# Mutational analysis of an antibody Fv against an immunity protein 45 domain-containing protein

The target was an immunity protein 45 domain-containing protein from Gammaproteobacteria.

Target sequence: MKLVDCNMDWFPHGTVFRLPGKYPYENLVDFMVYDPAITDRGQGLMVSSGYKAGLILVLLPKESSTKGDLYRHSIEKNWLIKNWSQWVYPECPVSEVYVSEGYNAEPISMALT

Starting Fv, numbered sequentially along each chain: VH: EVQLVQSGAEVKKPGASVKVSCKASGYTFTSYWIYWVRQAPGQGLEWIGEIDPGDGEANFNEKFKSRATLTVDTSTSTAYLELSSLRSEDTAVYYCARLSEKSYWGQGTLVTVSS VL: DIQMTQSPSSLSASVGDRVTITCKASQNVHSMLAWFQQKPGKAPKGLIYSASTLFSGVPSRFSGSGSGTDFTLTISSLQPEDFATYYCQQGYGKDYTFGQGTKVEIK

All structures and binding changes described here were predicted by computation, and none was measured.

## 1. Heavy Y35→F and light G91→Y

Heavy Y35 packed against target L70, while light G91 grazed target Y71 and R72. Mutating both was expected to reduce affinity greatly, and no reliable complex emerged. A tyrosine may not fit in the glycine's space, although the lost heavy-chain hydroxyl could also have mattered.

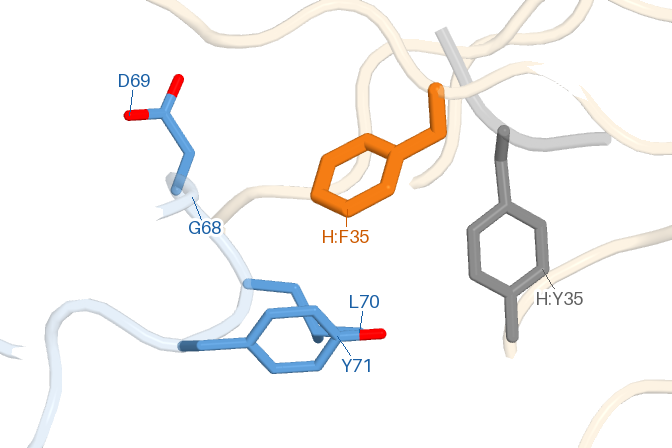
Heavy Y35→F beside target G68 to Y71, with the old side chain gray, the new one orange and target residues blue. Dashes in these pictures mark polar contacts in a single prediction; the text counts only contacts that most of the models share.

## 2. Heavy W33→K and light Y49→W

Heavy W33 lay along target K67, G68 and D69, its backbone hydrogen-bonded to D69, and light framework residue Y49 touched target L70. The design was computed to be strongly unfavorable. Its binding mode was uncertain, but lysine plausibly made a poor substitute for a broad ring beside positively charged K67.

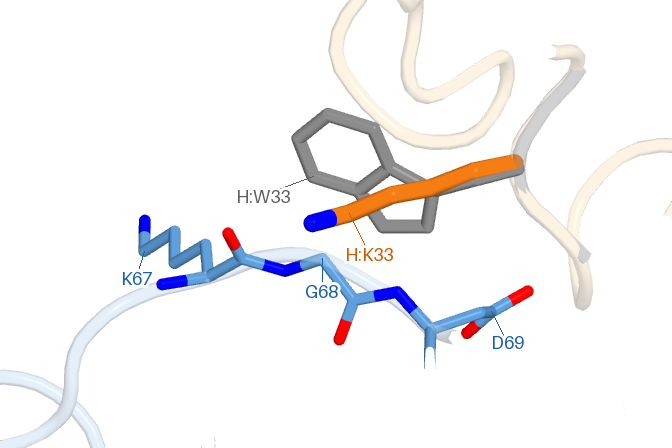
Heavy W33→K, overlaid on the parent pose, with target K67, G68 and D69.

## 3. Light G91→A and Y92→F

Light G91 sat close to target Y71 and R72, and light Y92 held target W10 through packing and a backbone hydrogen bond. These mutations were expected to hurt considerably. Without a dependable structure, crowding by the added methyl could not be distinguished from loss of the hydroxyl.

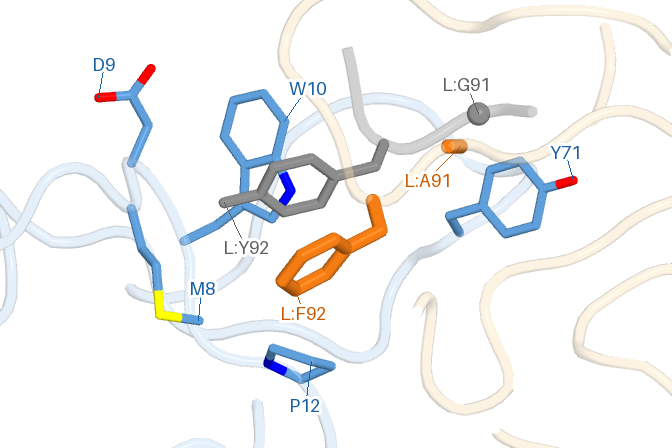
Light G91→A and Y92→F near target D9, W10 and Y71.

## 4. Heavy Y32→R, W33→F and Y35→H

In CDR-H1, Y32 brushed target D69, W33 covered target K67 to D69, and Y35 met target L70. A large reduction in affinity was expected, and the Fv could not be placed with confidence. Smaller rings may have left this target loop poorly supported.

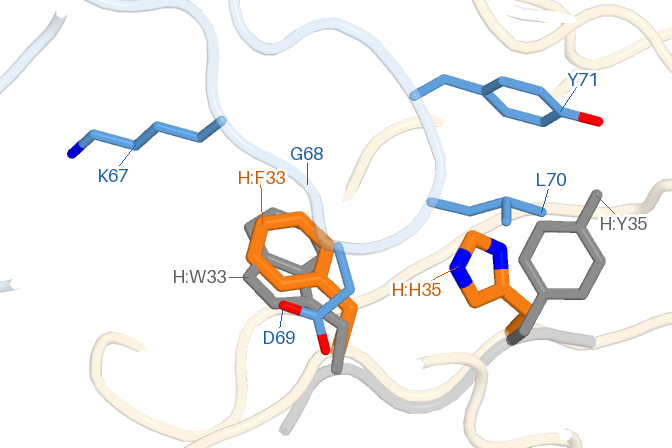
Heavy W33→F and Y35→H, overlaid on the parent pose, with target K67 to Y71.

## 5. Heavy S100→L and light Y49→H

Heavy S100, in CDR-H3, scarcely reached target D69, and light Y49 rested on target L70. The pair was expected to enhance affinity greatly, and this design became the parent sequence.

Heavy L100 now packed against D69, and light H49 retained L70. Light Y92 gained a hydrogen bond to the target W10 backbone, while light A34 and F55 lost packing. Leucine's larger surface may have filled a gap, but neither mutation was tested alone.

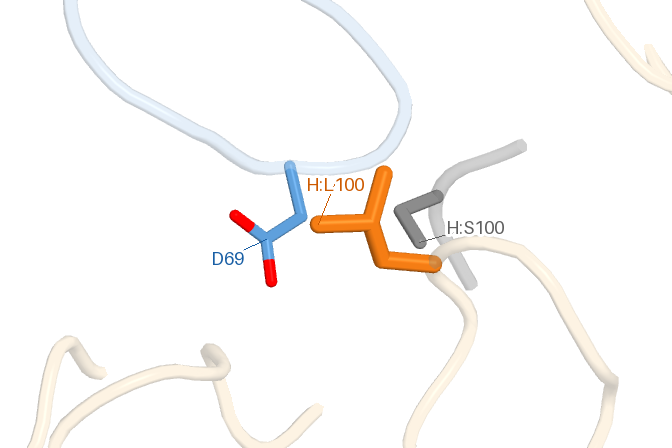
Heavy S100→L beside target D69.

## 6. Heavy N59→T

Heavy N59, in CDR-H2, hydrogen-bonded to the backbone of target K67. Threonine was computed to be unfavorable. It made no stable target contact, probably because its short, branched side chain could not reproduce the amide's bond.

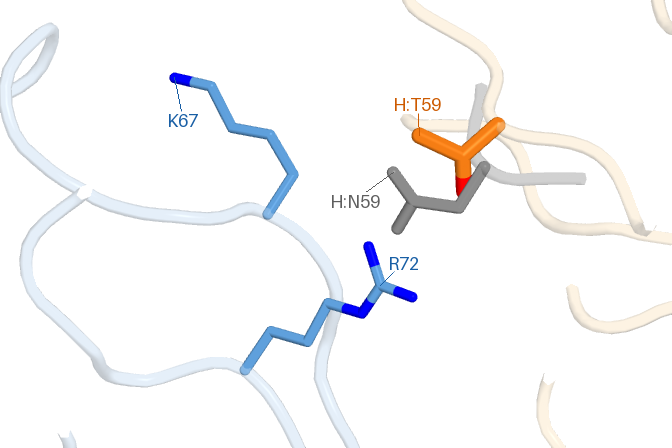
Heavy N59→T near target K67 and R72.

## 7. Heavy W33→T and light Y96→D

Heavy W33 spanned target K67 to D69, while light Y96 packed against target Y71 and R72 and hydrogen-bonded to R72. Replacing both was expected to hurt badly.

Heavy T33 added hydrogen bonds to D69, and light D96 formed a salt bridge with K67 but lacked the R72 contacts. Heavy L99 also lost target L70. The new polar bonds apparently could not compensate for two aromatic surfaces.

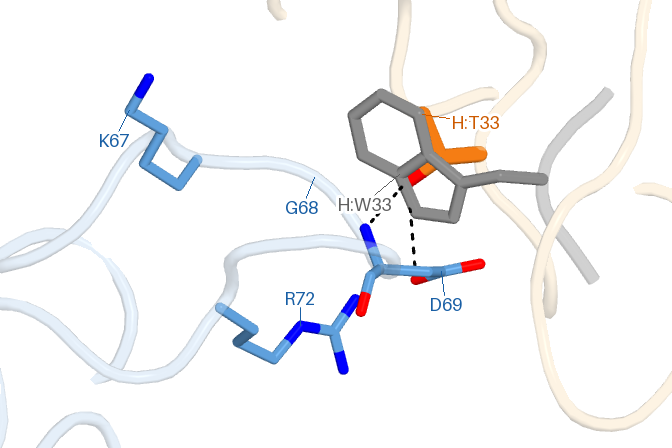
Heavy W33→T with target K67, G68, D69 and R72.

## 8. Light F55→L, K94→T and Y96→R

Light F55 grazed target L70. Light K94 formed a salt bridge with target D9 and contacted W10 and R72, and light Y96 engaged target Y71 and R72. The combination was computed to be highly unfavorable.

Light L55 had no lasting contact, while light T94 and R96 both met target K67. Losing the D9 salt bridge and the R72 bonds may have contributed, as may placing arginine near a lysine.

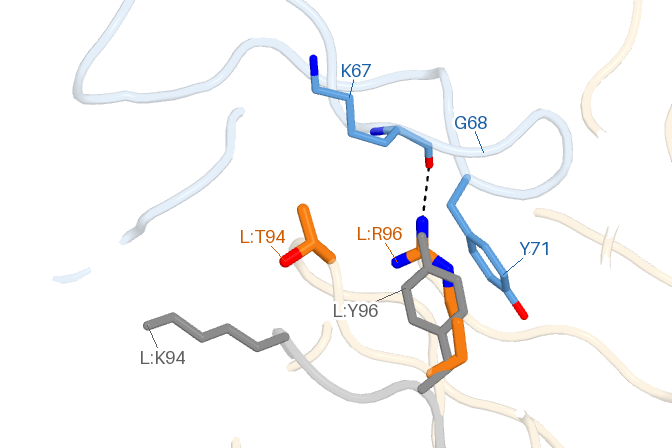
Light K94→T and Y96→R near target K67, G68 and Y71, with the parent overlaid on the new pose.

## 9. Light N28→K, H30→N and M32→Y

In CDR-L1, N28 hydrogen-bonded to target E101, H30 touched target P12 and E101, and M32 lay against target Y71 and R72. The mutations were expected to reduce affinity.

Light K28 formed a salt bridge with E101, and light Y32 reached target P12, Y71 and S74. However, light N30 disengaged, and light Y92 and G93 each lost a hydrogen bond, which perhaps outweighed the gains.

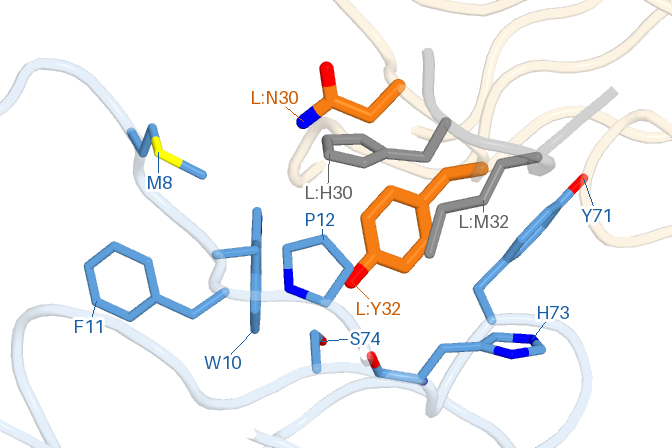
Light H30→N and M32→Y near target W10, P12, Y71 and S74.

## 10. Light Y96→N

Light Y96, the CDR-L3 partner of target Y71 and R72, was mutated alone. Asparagine was expected to hurt. It kept Y71 but lost both packing and hydrogen bonding with R72, and several heavy-chain contacts rearranged. This suggested that the tyrosine's size and polar tip helped seat the target loop.

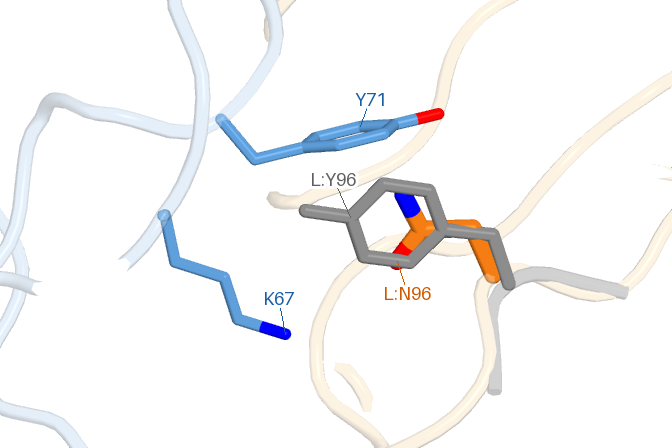
Light Y96→N near target K67 and Y71, with the parent overlaid on the new pose.

## 11. Heavy L100→F and light F55→I

Heavy L100 packed against target D69, and light F55 lay at the edge of target L70. Together the mutations were computed to be very unfavorable. Heavy F100 still touched D69, light I55 made no stable contact, and light Y92 and G93 each lost a hydrogen bond. The local contacts did not explain so large a penalty.

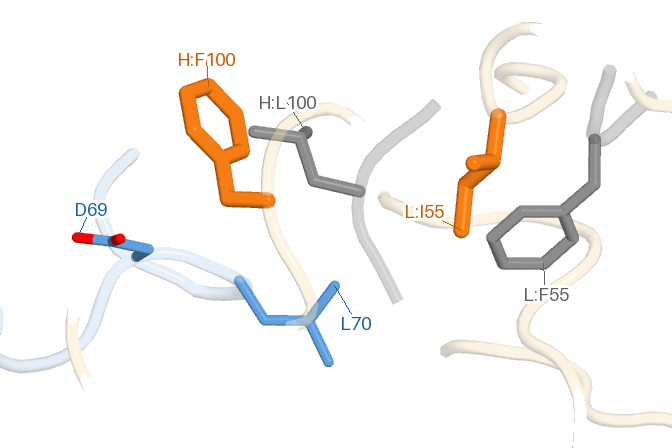
Heavy L100→F and light F55→I with target D69 and L70.

## 12. Heavy N59→Q with light G93→W and Y96→T

Heavy N59 bonded to the target K67 backbone, while light G93 and Y96 both hydrogen-bonded to target R72. The design was expected to reduce affinity sharply and gave no trustworthy structure. Other substitutions at heavy 59 and light 96 had each been unfavorable alone, so the bulky tryptophan need not have been the cause.

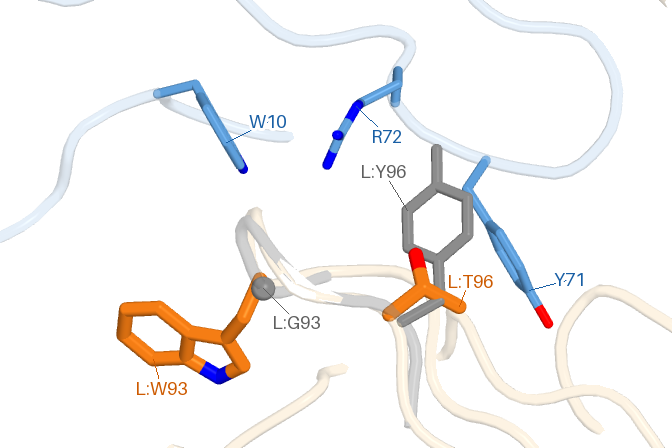
Light G93→W and Y96→T, overlaid on the parent pose, with target W10, Y71 and R72.

## 13. Light H30→Q

Light H30 rested against target P12 and E101. Glutamine was computed to be favorable and entered the parent sequence.

The pose shifted, with light Q30 packing against target M8 and W10 and hydrogen-bonding to the D9 and W10 backbone. Light N28 released E101. Heavy E50 bonded to the target G68 backbone, heavy D52 formed a salt bridge with target K62, and heavy N59 switched from target K67 to T66. The flexible amide probably suited the accessible backbone around W10.

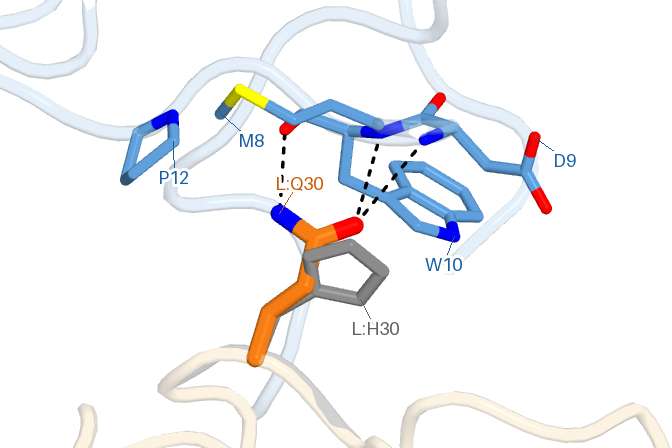
Light H30→Q near target M8, D9, W10 and P12, with the parent overlaid on the new pose.

## 14. Light T53→I, G93→D and K94→E

Light T53 had no stable target contact. In the shifted pose, the light G93 backbone bonded to target K67, which light K94 only brushed. These mutations were expected to help, and all three were carried forward.

Their contacts were unchanged, although light Y92 gained a backbone hydrogen bond to target W10. A more negative CDR-L3 may have complemented K67, but no salt bridge to it appeared, and individual contributions remained unresolved.

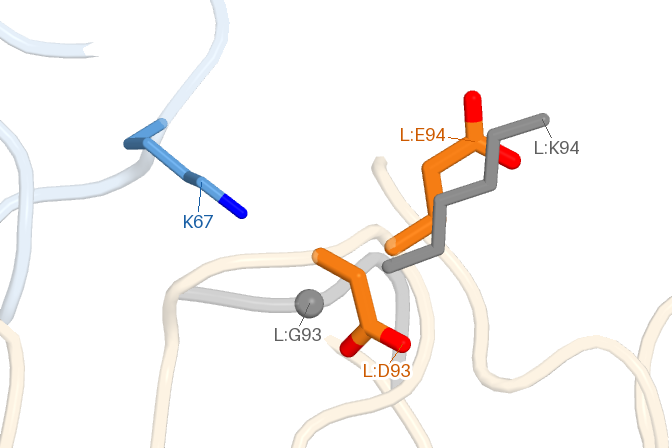
Light G93→D and K94→E beside target K67.

## 15. Light Q89→L and G91→D

Light Q89 held target Y71 through packing and hydrogen bonds, and the light G91 backbone bonded to target K67. A large loss of affinity was expected. Light L89 lost Y71 and merely grazed target L70, while light D91 kept its backbone bond and pressed against Y71. Removing the ring's polar partner while placing a charge beside it was probably costly.

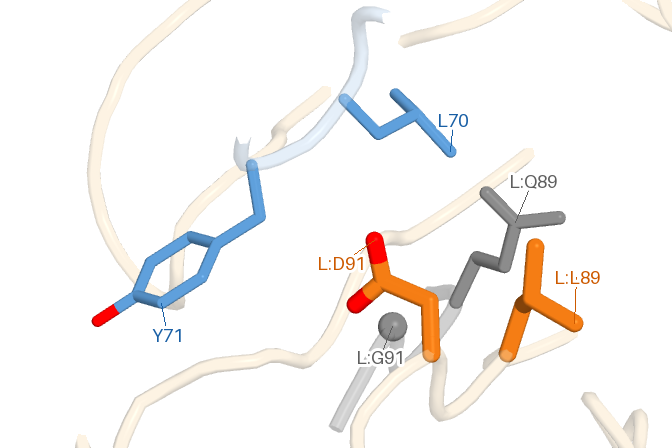
Light Q89→L and G91→D with target L70 and Y71.

## 16. Heavy S31→E, Y35→E and L99→A

Heavy S31 made marginal contact with target T39, while heavy Y35 and L99 both packed against target L70. The design was computed to be markedly unfavorable. Heavy E31 gained packing with T39, but E35 disengaged and A99 hardly reached L70. Stripping the hydrophobic surroundings from that leucine was the likeliest explanation.

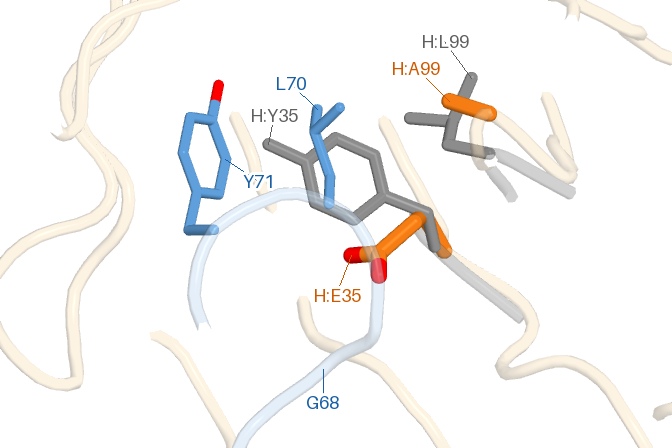
Heavy Y35→E and L99→A near target G68, L70 and Y71.

## 17. Heavy K102→H

Heavy K102, in CDR-H3, made no persistent target contact. Histidine was expected to leave affinity essentially unchanged, and the parent sequence was retained. The new side chain likewise had no stable partner, consistent with a position outside the interface.

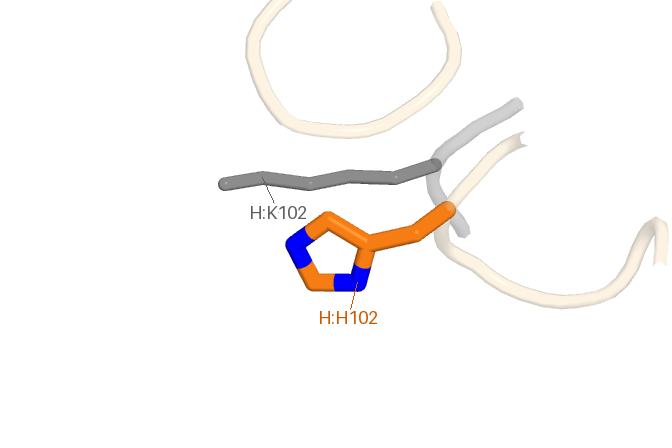
Heavy K102→H, with no target residue close enough to be drawn.

## The best design and the preferences of the target

Design 14 was the best overall, with predicted binding far better than that of the starting Fv. It carried heavy S100→L and light H30→Q, Y49→H, T53→I, G93→D and K94→E.

Final sequence: VH: EVQLVQSGAEVKKPGASVKVSCKASGYTFTSYWIYWVRQAPGQGLEWIGEIDPGDGEANFNEKFKSRATLTVDTSTSTAYLELSSLRSEDTAVYYCARLLEKSYWGQGTLVTVSS VL: DIQMTQSPSSLSASVGDRVTITCKASQNVQSMLAWFQQKPGKAPKGLIHSASILFSGVPSRFSGSGSGTDFTLTISSLQPEDFATYYCQQGYDEDYTFGQGTKVEIK

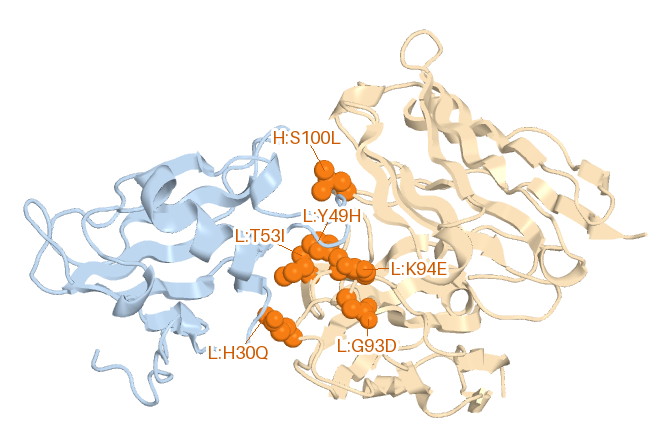
The final complex, with the target pale blue, the binder pale orange and side chains that differ from the start as orange spheres.

The predictions favored a binder that enclosed the target loop from K67 to Y71 with aromatic and aliphatic side chains. Heavy W33 covered K67 to D69, heavy Y35 and L99 flanked L70, and light Y96 met K67 and Y71. Leucine at heavy 100, against D69, was favored together with histidine at light 49.

Around this core, the predictions favored amides: light Q89 for target Y71, heavy N59 for the loop backbone, and light Q30 for the backbone of target D9 and W10, where light Y92 also packed. Acidic residues appeared to suit the target's lysines, with heavy D52 and D55 pairing with K62 and light D93 and E94 lying near K67.

The predictions argued against exchanging the core's large side chains for small or charged ones, even when new polar bonds resulted, and against replacing light G91 or F55. Most of this evidence came from combined mutations; only the preferences for heavy N59, light Y96 and light Q30 rested on single changes.